Side-chain changes in a minibinder against N-alpha-acetyltransferase 40

A loop tyrosine of N-alpha-acetyltransferase 40 stands out at this binding site, with side chains from a loop and from helices 2 and 3 of a 65-residue minibinder gathered around it. All structures and binding outcomes described here are computed predictions, and none comes from an assay.

Target sequence: MYLKEVKRIPAKSINQSVKDTRNLKVYLVQDFNPPLLNQIVNFGLNIFGELGMDEWGLVPQIRHGNVFLLKRENKIIGLAILMRDWEDEKKCYLFDYAIAQDLQGRGLGYEFLLIICKELQKQGFEEICLTVDVENKPAIKLYQDKLGFKIVSFSKDEYGKDQDRYIMHLDLDQIEEVLGAAI

Starting binder: MKKVTYEEFLEYVEKSNLSEEKKEEIRRWGAYYYNYFKKEGEKEALGMLKALVKFIQRHQKGLII

Computed backbone of the complex, before any changes:
Amino acid sequence: MYLKEVKRIPAKSINQSVKDTRNLKVYLVQDFNPPLLNQIVNFGLNIFGELGMDEWGLVPQIRHGNVFLLKRENKIIGLAILMRDWEDEKKCYLFDYAIAQDLQGRGLGYEFLLIICKELQKQGFEEICLTVDVENKPAIKLYQDKLGFKIVSFSKDEYGKDQDRYIMHLDLDQIEEVLGAAI
Amino acid sequence: MKKVTYEEFLEYVEKSNLSEEKKEEIRRWGAYYYNYFKKEGEKEALGMLKALVKFIQRHQKGLII
């Protein structure tokens, strides 16, 4: 079994057209064959171009249980890669996160990440960390206001001039109070 | 970046326009991820260094959420 179904996203929990929402499921990738691996690589290519993670980077992530997919029936429409923190195995970092471009702005980013957070809590993780561009107001609103991430530091010019970042943490012990009312 | 060796990763970091403090941080992250994933295989460990370079470039190009 290559994919473990984590949870289905109910159609009523997102604001989208009826044509676009049926059979939305979140999977943890447990193993792969070449077709599945290529599907994941190609999704990253469509989102990030040549800067997407290739098969060699993906293989160890899959083997460590770090890769989640959002699928509509048999089509990958979302990808998340979470990497274990090097100093604390109960902490992880949201390394890659993407929703298919034509499906953005419909609440899928919230629902997908919410389900991932609950699964990571069940696995024993205590914290998720991420880095976000200070100018990315929609992402900050999602992380802070909807999911309960907190800004823990500011990094000026993190990746070069005018590349300021917030570092944000989510304490997974709070997930039922912050994230889980409708789930 | 079609091929990445550990030396090519270090050269990328050295030639980047990042601050020296950030370069040192990235060298430490690279060393950690390379050694952590080396148990999966040399190609996979180098693949992670390539992924780290691409991650930095995505941030610099604003292709990150």

The tyrosine is target Y159, flanked by binder L18, K22, I56, H59 and Q60. Binder helix 2 also lies against target H64, M83 and W86, while helix 3 meets target L51, W56, Y93, F95 and D96. Each variant is made from the current lead, initially the starting binder, and compared with it.

(1) The variant combining Y33->I and R58->L looks, in prediction, like a far worse binder than the current lead. In the lead, Y33 on helix 2 rests against target M83 and W86. R58 on helix 3 lies along target F48 and L51, hydrogen-bonds to the L51 backbone and forms a salt bridge with target D96. The smaller aliphatic replacements cannot make polar side-chain contacts, but the variant cannot be placed reliably, and the loss cannot be assigned to either change alone.

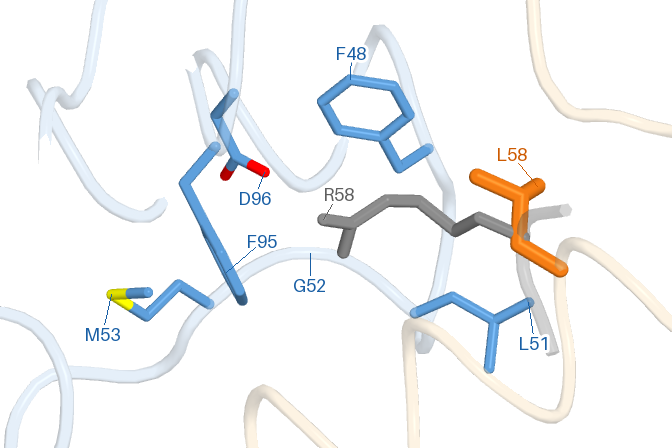
R58->L is overlaid on the lead's pose near target F48, L51 and D96, with the old side chain gray, the new one orange and target residues blue. These views use one predicted model apiece and draw its polar contacts as dashes; the text follows the consensus of the predictions, so the two can differ.

(2) With K43->Q, the modelled grip on the target neither tightens nor loosens. Both side chains lean from helix 3 onto target W56, suggesting that this contact does not need a positive charge. The lead keeps K43.

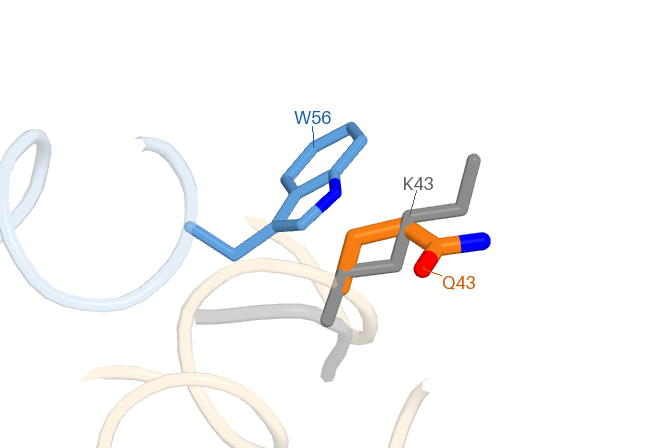
K43->Q is shown beside target W56.

(3) When G47->D is made in helix 3, predicted binding drops sharply. The glycine only grazes target W56 and G57, and no dependable bound structure emerges for the aspartate variant. The helix may pass too close to the target here to admit a charged side chain.

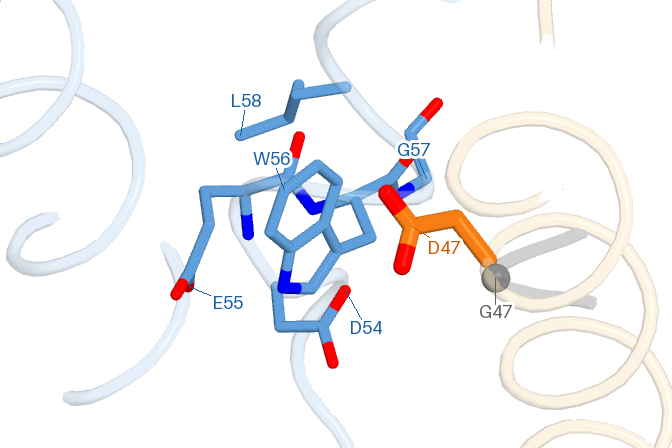
G47->D is overlaid on the lead's pose near target D54, E55, W56 and G57.

(4) For Q60->Y, the computed binding verdict is strongly unfavorable. Q60 on helix 3 sits against target Y159 and hydrogen-bonds to its backbone. A bulky ring probably cannot reproduce the amide's bonding geometry, although the variant's placement is too uncertain to confirm this.

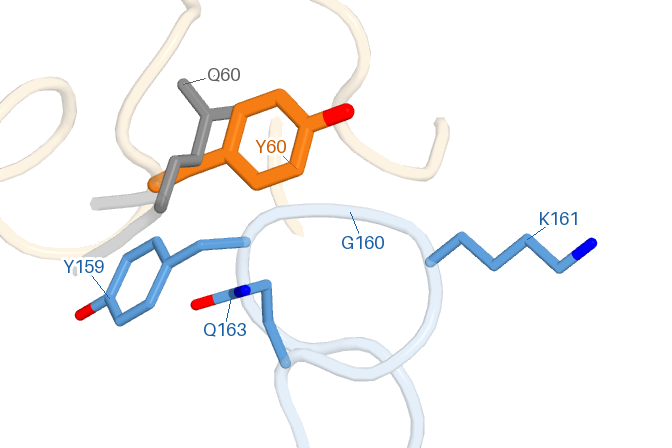
Q60->Y is shown with target Y159, G160, K161 and Q163.

(5) The F55->H variant is predicted to be a better binder than the current lead. Like phenylalanine, histidine at this helix 3 position nestles against target Y93 and F95, but it adds hydrogen bonds to Y93 and the F95 backbone. The site appears to suit a ring that can also satisfy polar groups. Binder W29 gains contact with the same aromatic pair, while binder Y33 loses target W86. H55 is carried forward.

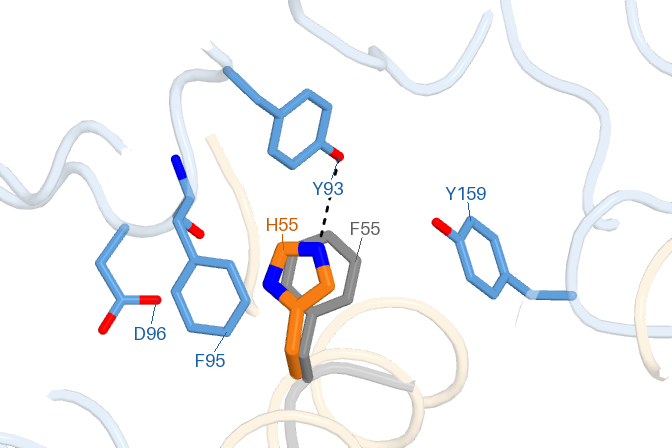
F55->H is shown among target Y93, F95, D96 and Y159.

(6) The expected grip of the K50->E variant is about the same as the lead's. A salt bridge from helix 3 to target D54 gives way to neighboring negative charges. New hydrogen bonds from binder N17, S19 and K22 to the target loop spanning E158 to G160 may offset that cost, or the bridge may contribute little. K50 stays.

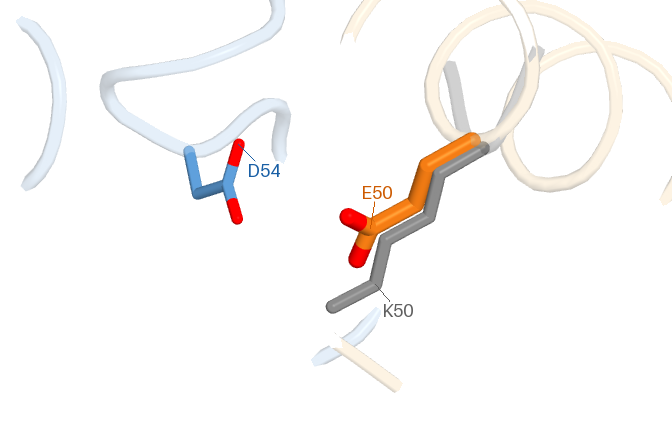
K50->E is shown beside target D54.

(7) When M48->F is introduced in helix 3, predicted binding goes up. Methionine touches target G57, P60, Q61 and M83, whereas phenylalanine settles against target M83 and F95, and binder F37 now reaches M83 too. The ring plausibly knits these hydrophobic groups into a firmer cluster. This variant becomes the current lead.

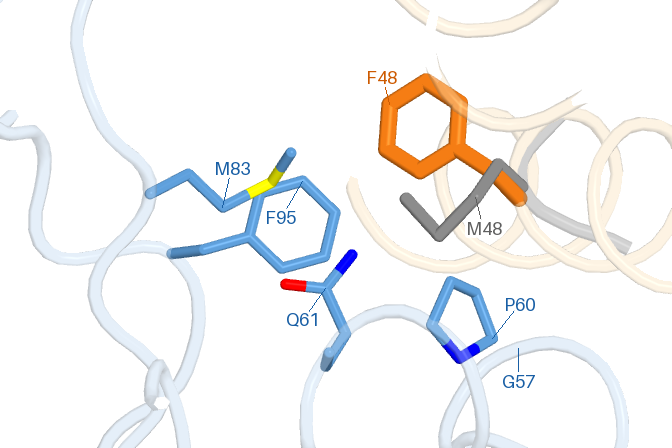
M48->F is shown with target G57, P60, Q61, M83 and F95.

(8) For E44->R, the modelled binding verdict is unfavorable. Arginine preserves the helix 3 contacts with target W56, V59 and P60 but brings a positive charge near target R63. Repulsion is the likely cost, and a new salt bridge between binder R28 and target E87 does not rescue the variant.

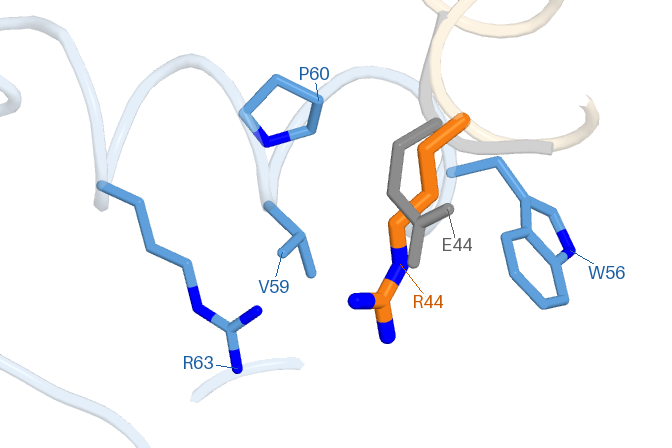
E44->R is shown with target W56, V59, P60 and R63.

(9) The L63->P variant emerges as a much poorer predicted binder than the current lead. Leucine in the binder's C-terminal loop rests on target F48, whereas proline merely brushes target N136. Loss of the hydrophobic contact and proline's restriction of the backbone could both contribute.

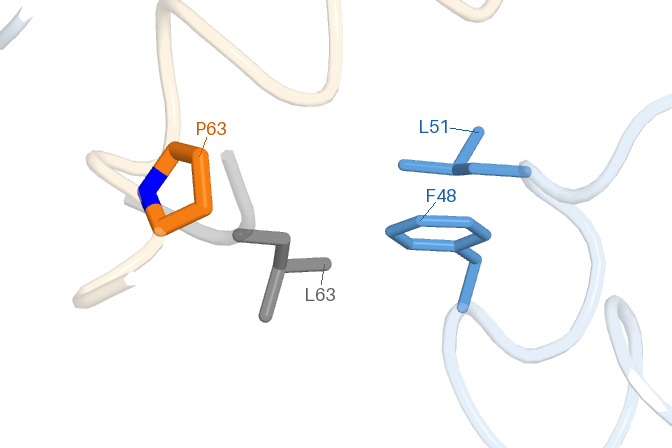
L63->P is shown near target F48 and L51.

(10) With S19->T and E44->Y together, the computed grip tightens. Serine in the loop before helix 2 has no persistent partner, but threonine meets target D157. Tyrosine retains the contacts with target W56, V59 and P60 and extends to R63, offering a broad surface without arginine's charge. Binder I65 also picks up target A98. Either change could account for the gain, and both enter the lead.

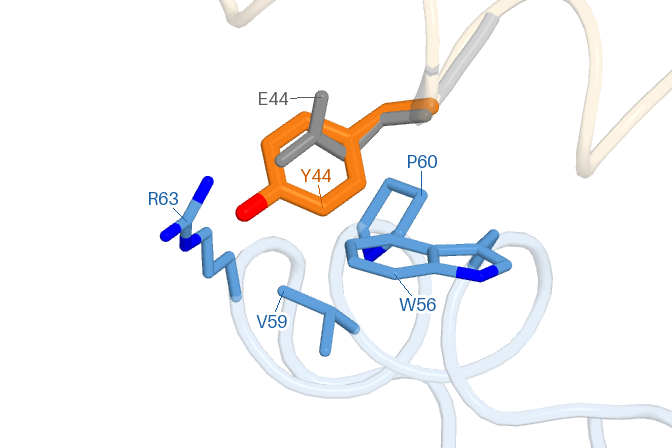
E44->Y is shown with target W56, V59, P60 and R63.

(11) When Y36->A and H59->Q are combined, predicted binding falls steeply. On helix 2, alanine gives up the tyrosine's packing and hydrogen bond with target H64. On helix 3, glutamine keeps the contact with target Y159 and the backbone hydrogen bond to target R165, but loses the side-chain bond to R165 and the contact with target T131. Binder I65 also leaves target A98. Both rings may matter, but their contributions are not separated.

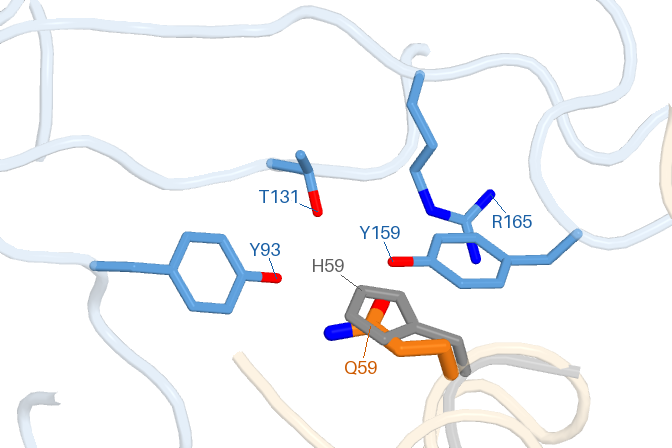
H59->Q is shown among target Y93, T131, Y159 and R165.

(12) For L18->I, the predicted effect on binding is highly unfavorable. Leucine in the loop before helix 2 lies against target Y159, while its isomer makes no lasting target contact. Packing also shifts elsewhere: binder W29 leaves target Y93 and F95, binder Y33 trades target M83 for W86, and binder L52 meets target F95. Branching nearer the backbone may disturb the loop and, through it, the seating of helix 2.

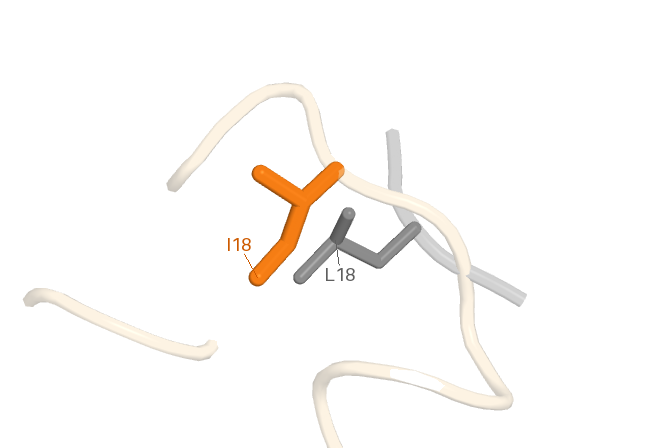
L18->I is shown with the old binder laid onto the new pose and no target residue close enough to draw.

(13) The N17->T variant looks neither better nor worse than the current lead in modelled binding. Asparagine in this binder loop skims target Y159, G160 and K161, and threonine skims Y159 and G160. Such marginal contact is consistent with a tolerant position, and N17 is retained.

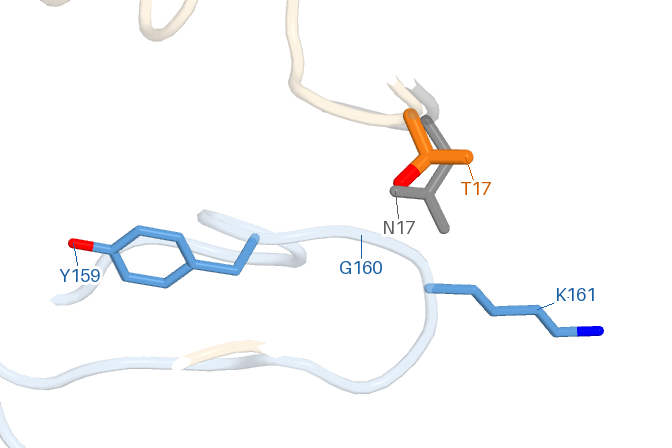
N17->T is shown near target Y159, G160 and K161.

(14) The predicted grip of the K3->H variant holds steady. Neither residue engages the target consistently from the binder's N-terminal loop. The contact between binder I65 and target A98 disappears without evident cost, and the lead is unchanged.

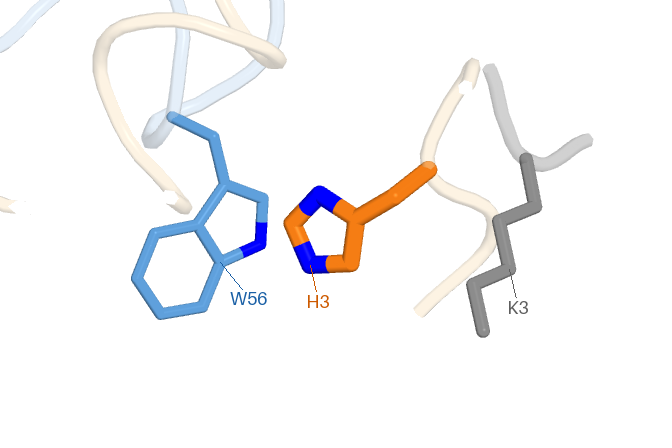
K3->H is shown with target W56.

(15) When R58->F is made, computed binding goes down greatly. Phenylalanine still lies against target F48 and L51, but it forms neither the hydrogen bond to the L51 backbone nor the salt bridge with target D96. Hydrophobic contact alone thus seems insufficient at this helix 3 position, a reading that also fits the leucine in variant 1.

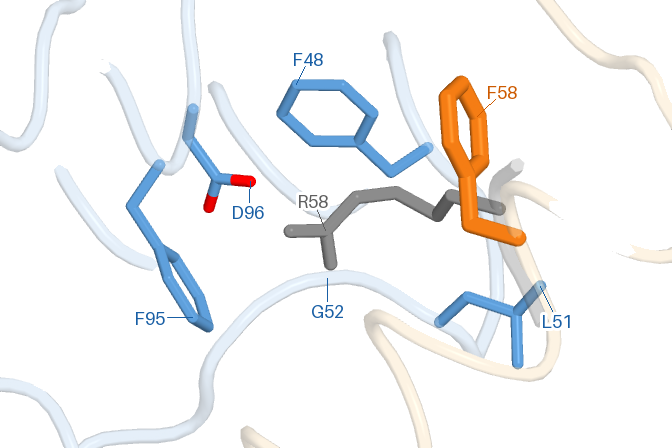
R58->F is shown with target F48, L51, G52, F95 and D96.

(16) For the binder changes T19->S and F48->I, the predicted binding verdict is unfavorable. Serine gives up the loop contact with target D157. Isoleucine on helix 3 touches target G57 and P60 in place of M83 and F95, and binder F37 loses M83 as well. This agrees with the benefit of phenylalanine in variant 7, although the loop change may share in the loss.

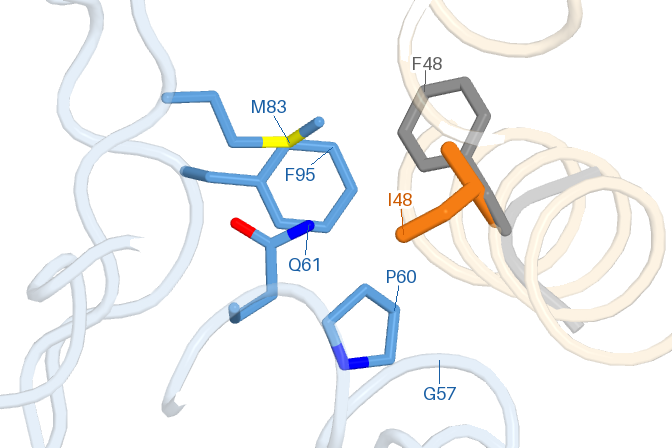
F48->I is shown with target G57, P60, Q61, M83 and F95.

The best design overall is variant 10, which carries S19->T, E44->Y, M48->F and F55->H. It is predicted to bind far better than the starting binder, and its interface is modelled with confidence.

Final binder: MKKVTYEEFLEYVEKSNLTEEKKEEIRRWGAYYYNYFKKEGEKYALGFLKALVKHIQRHQKGLII

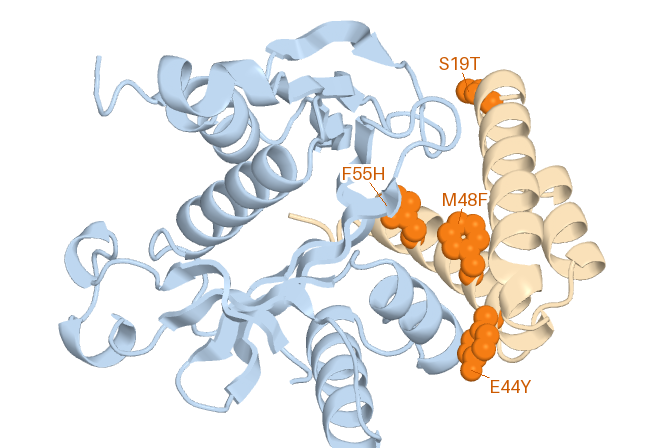
The final complex is shown with the target pale blue, the binder pale orange and the side chains that differ from the start as orange spheres.

The predictions favor a helix 3 that combines packing with well-placed polar groups: arginine at 58 for target D96 and the L51 backbone, histidine at 55 for target Y93 and F95, glutamine at 60 for target Y159, and phenylalanine at 48 for target M83 and F95. In the loops, they favor leucine at 18 against target Y159 and at 63 against target F48. Support for binder T19, Y33, Y36, Y44 and H59 is less direct, because it comes from paired changes. Binder positions 3, 17, 43 and 50 tolerate the replacements tried, even a charge reversal at 50.

The predictions disfavor aspartate in place of binder G47, a positive charge at 44 beside target R63, tyrosine at 60, isoleucine at 18, proline at 63, and a purely hydrophobic side chain at 58.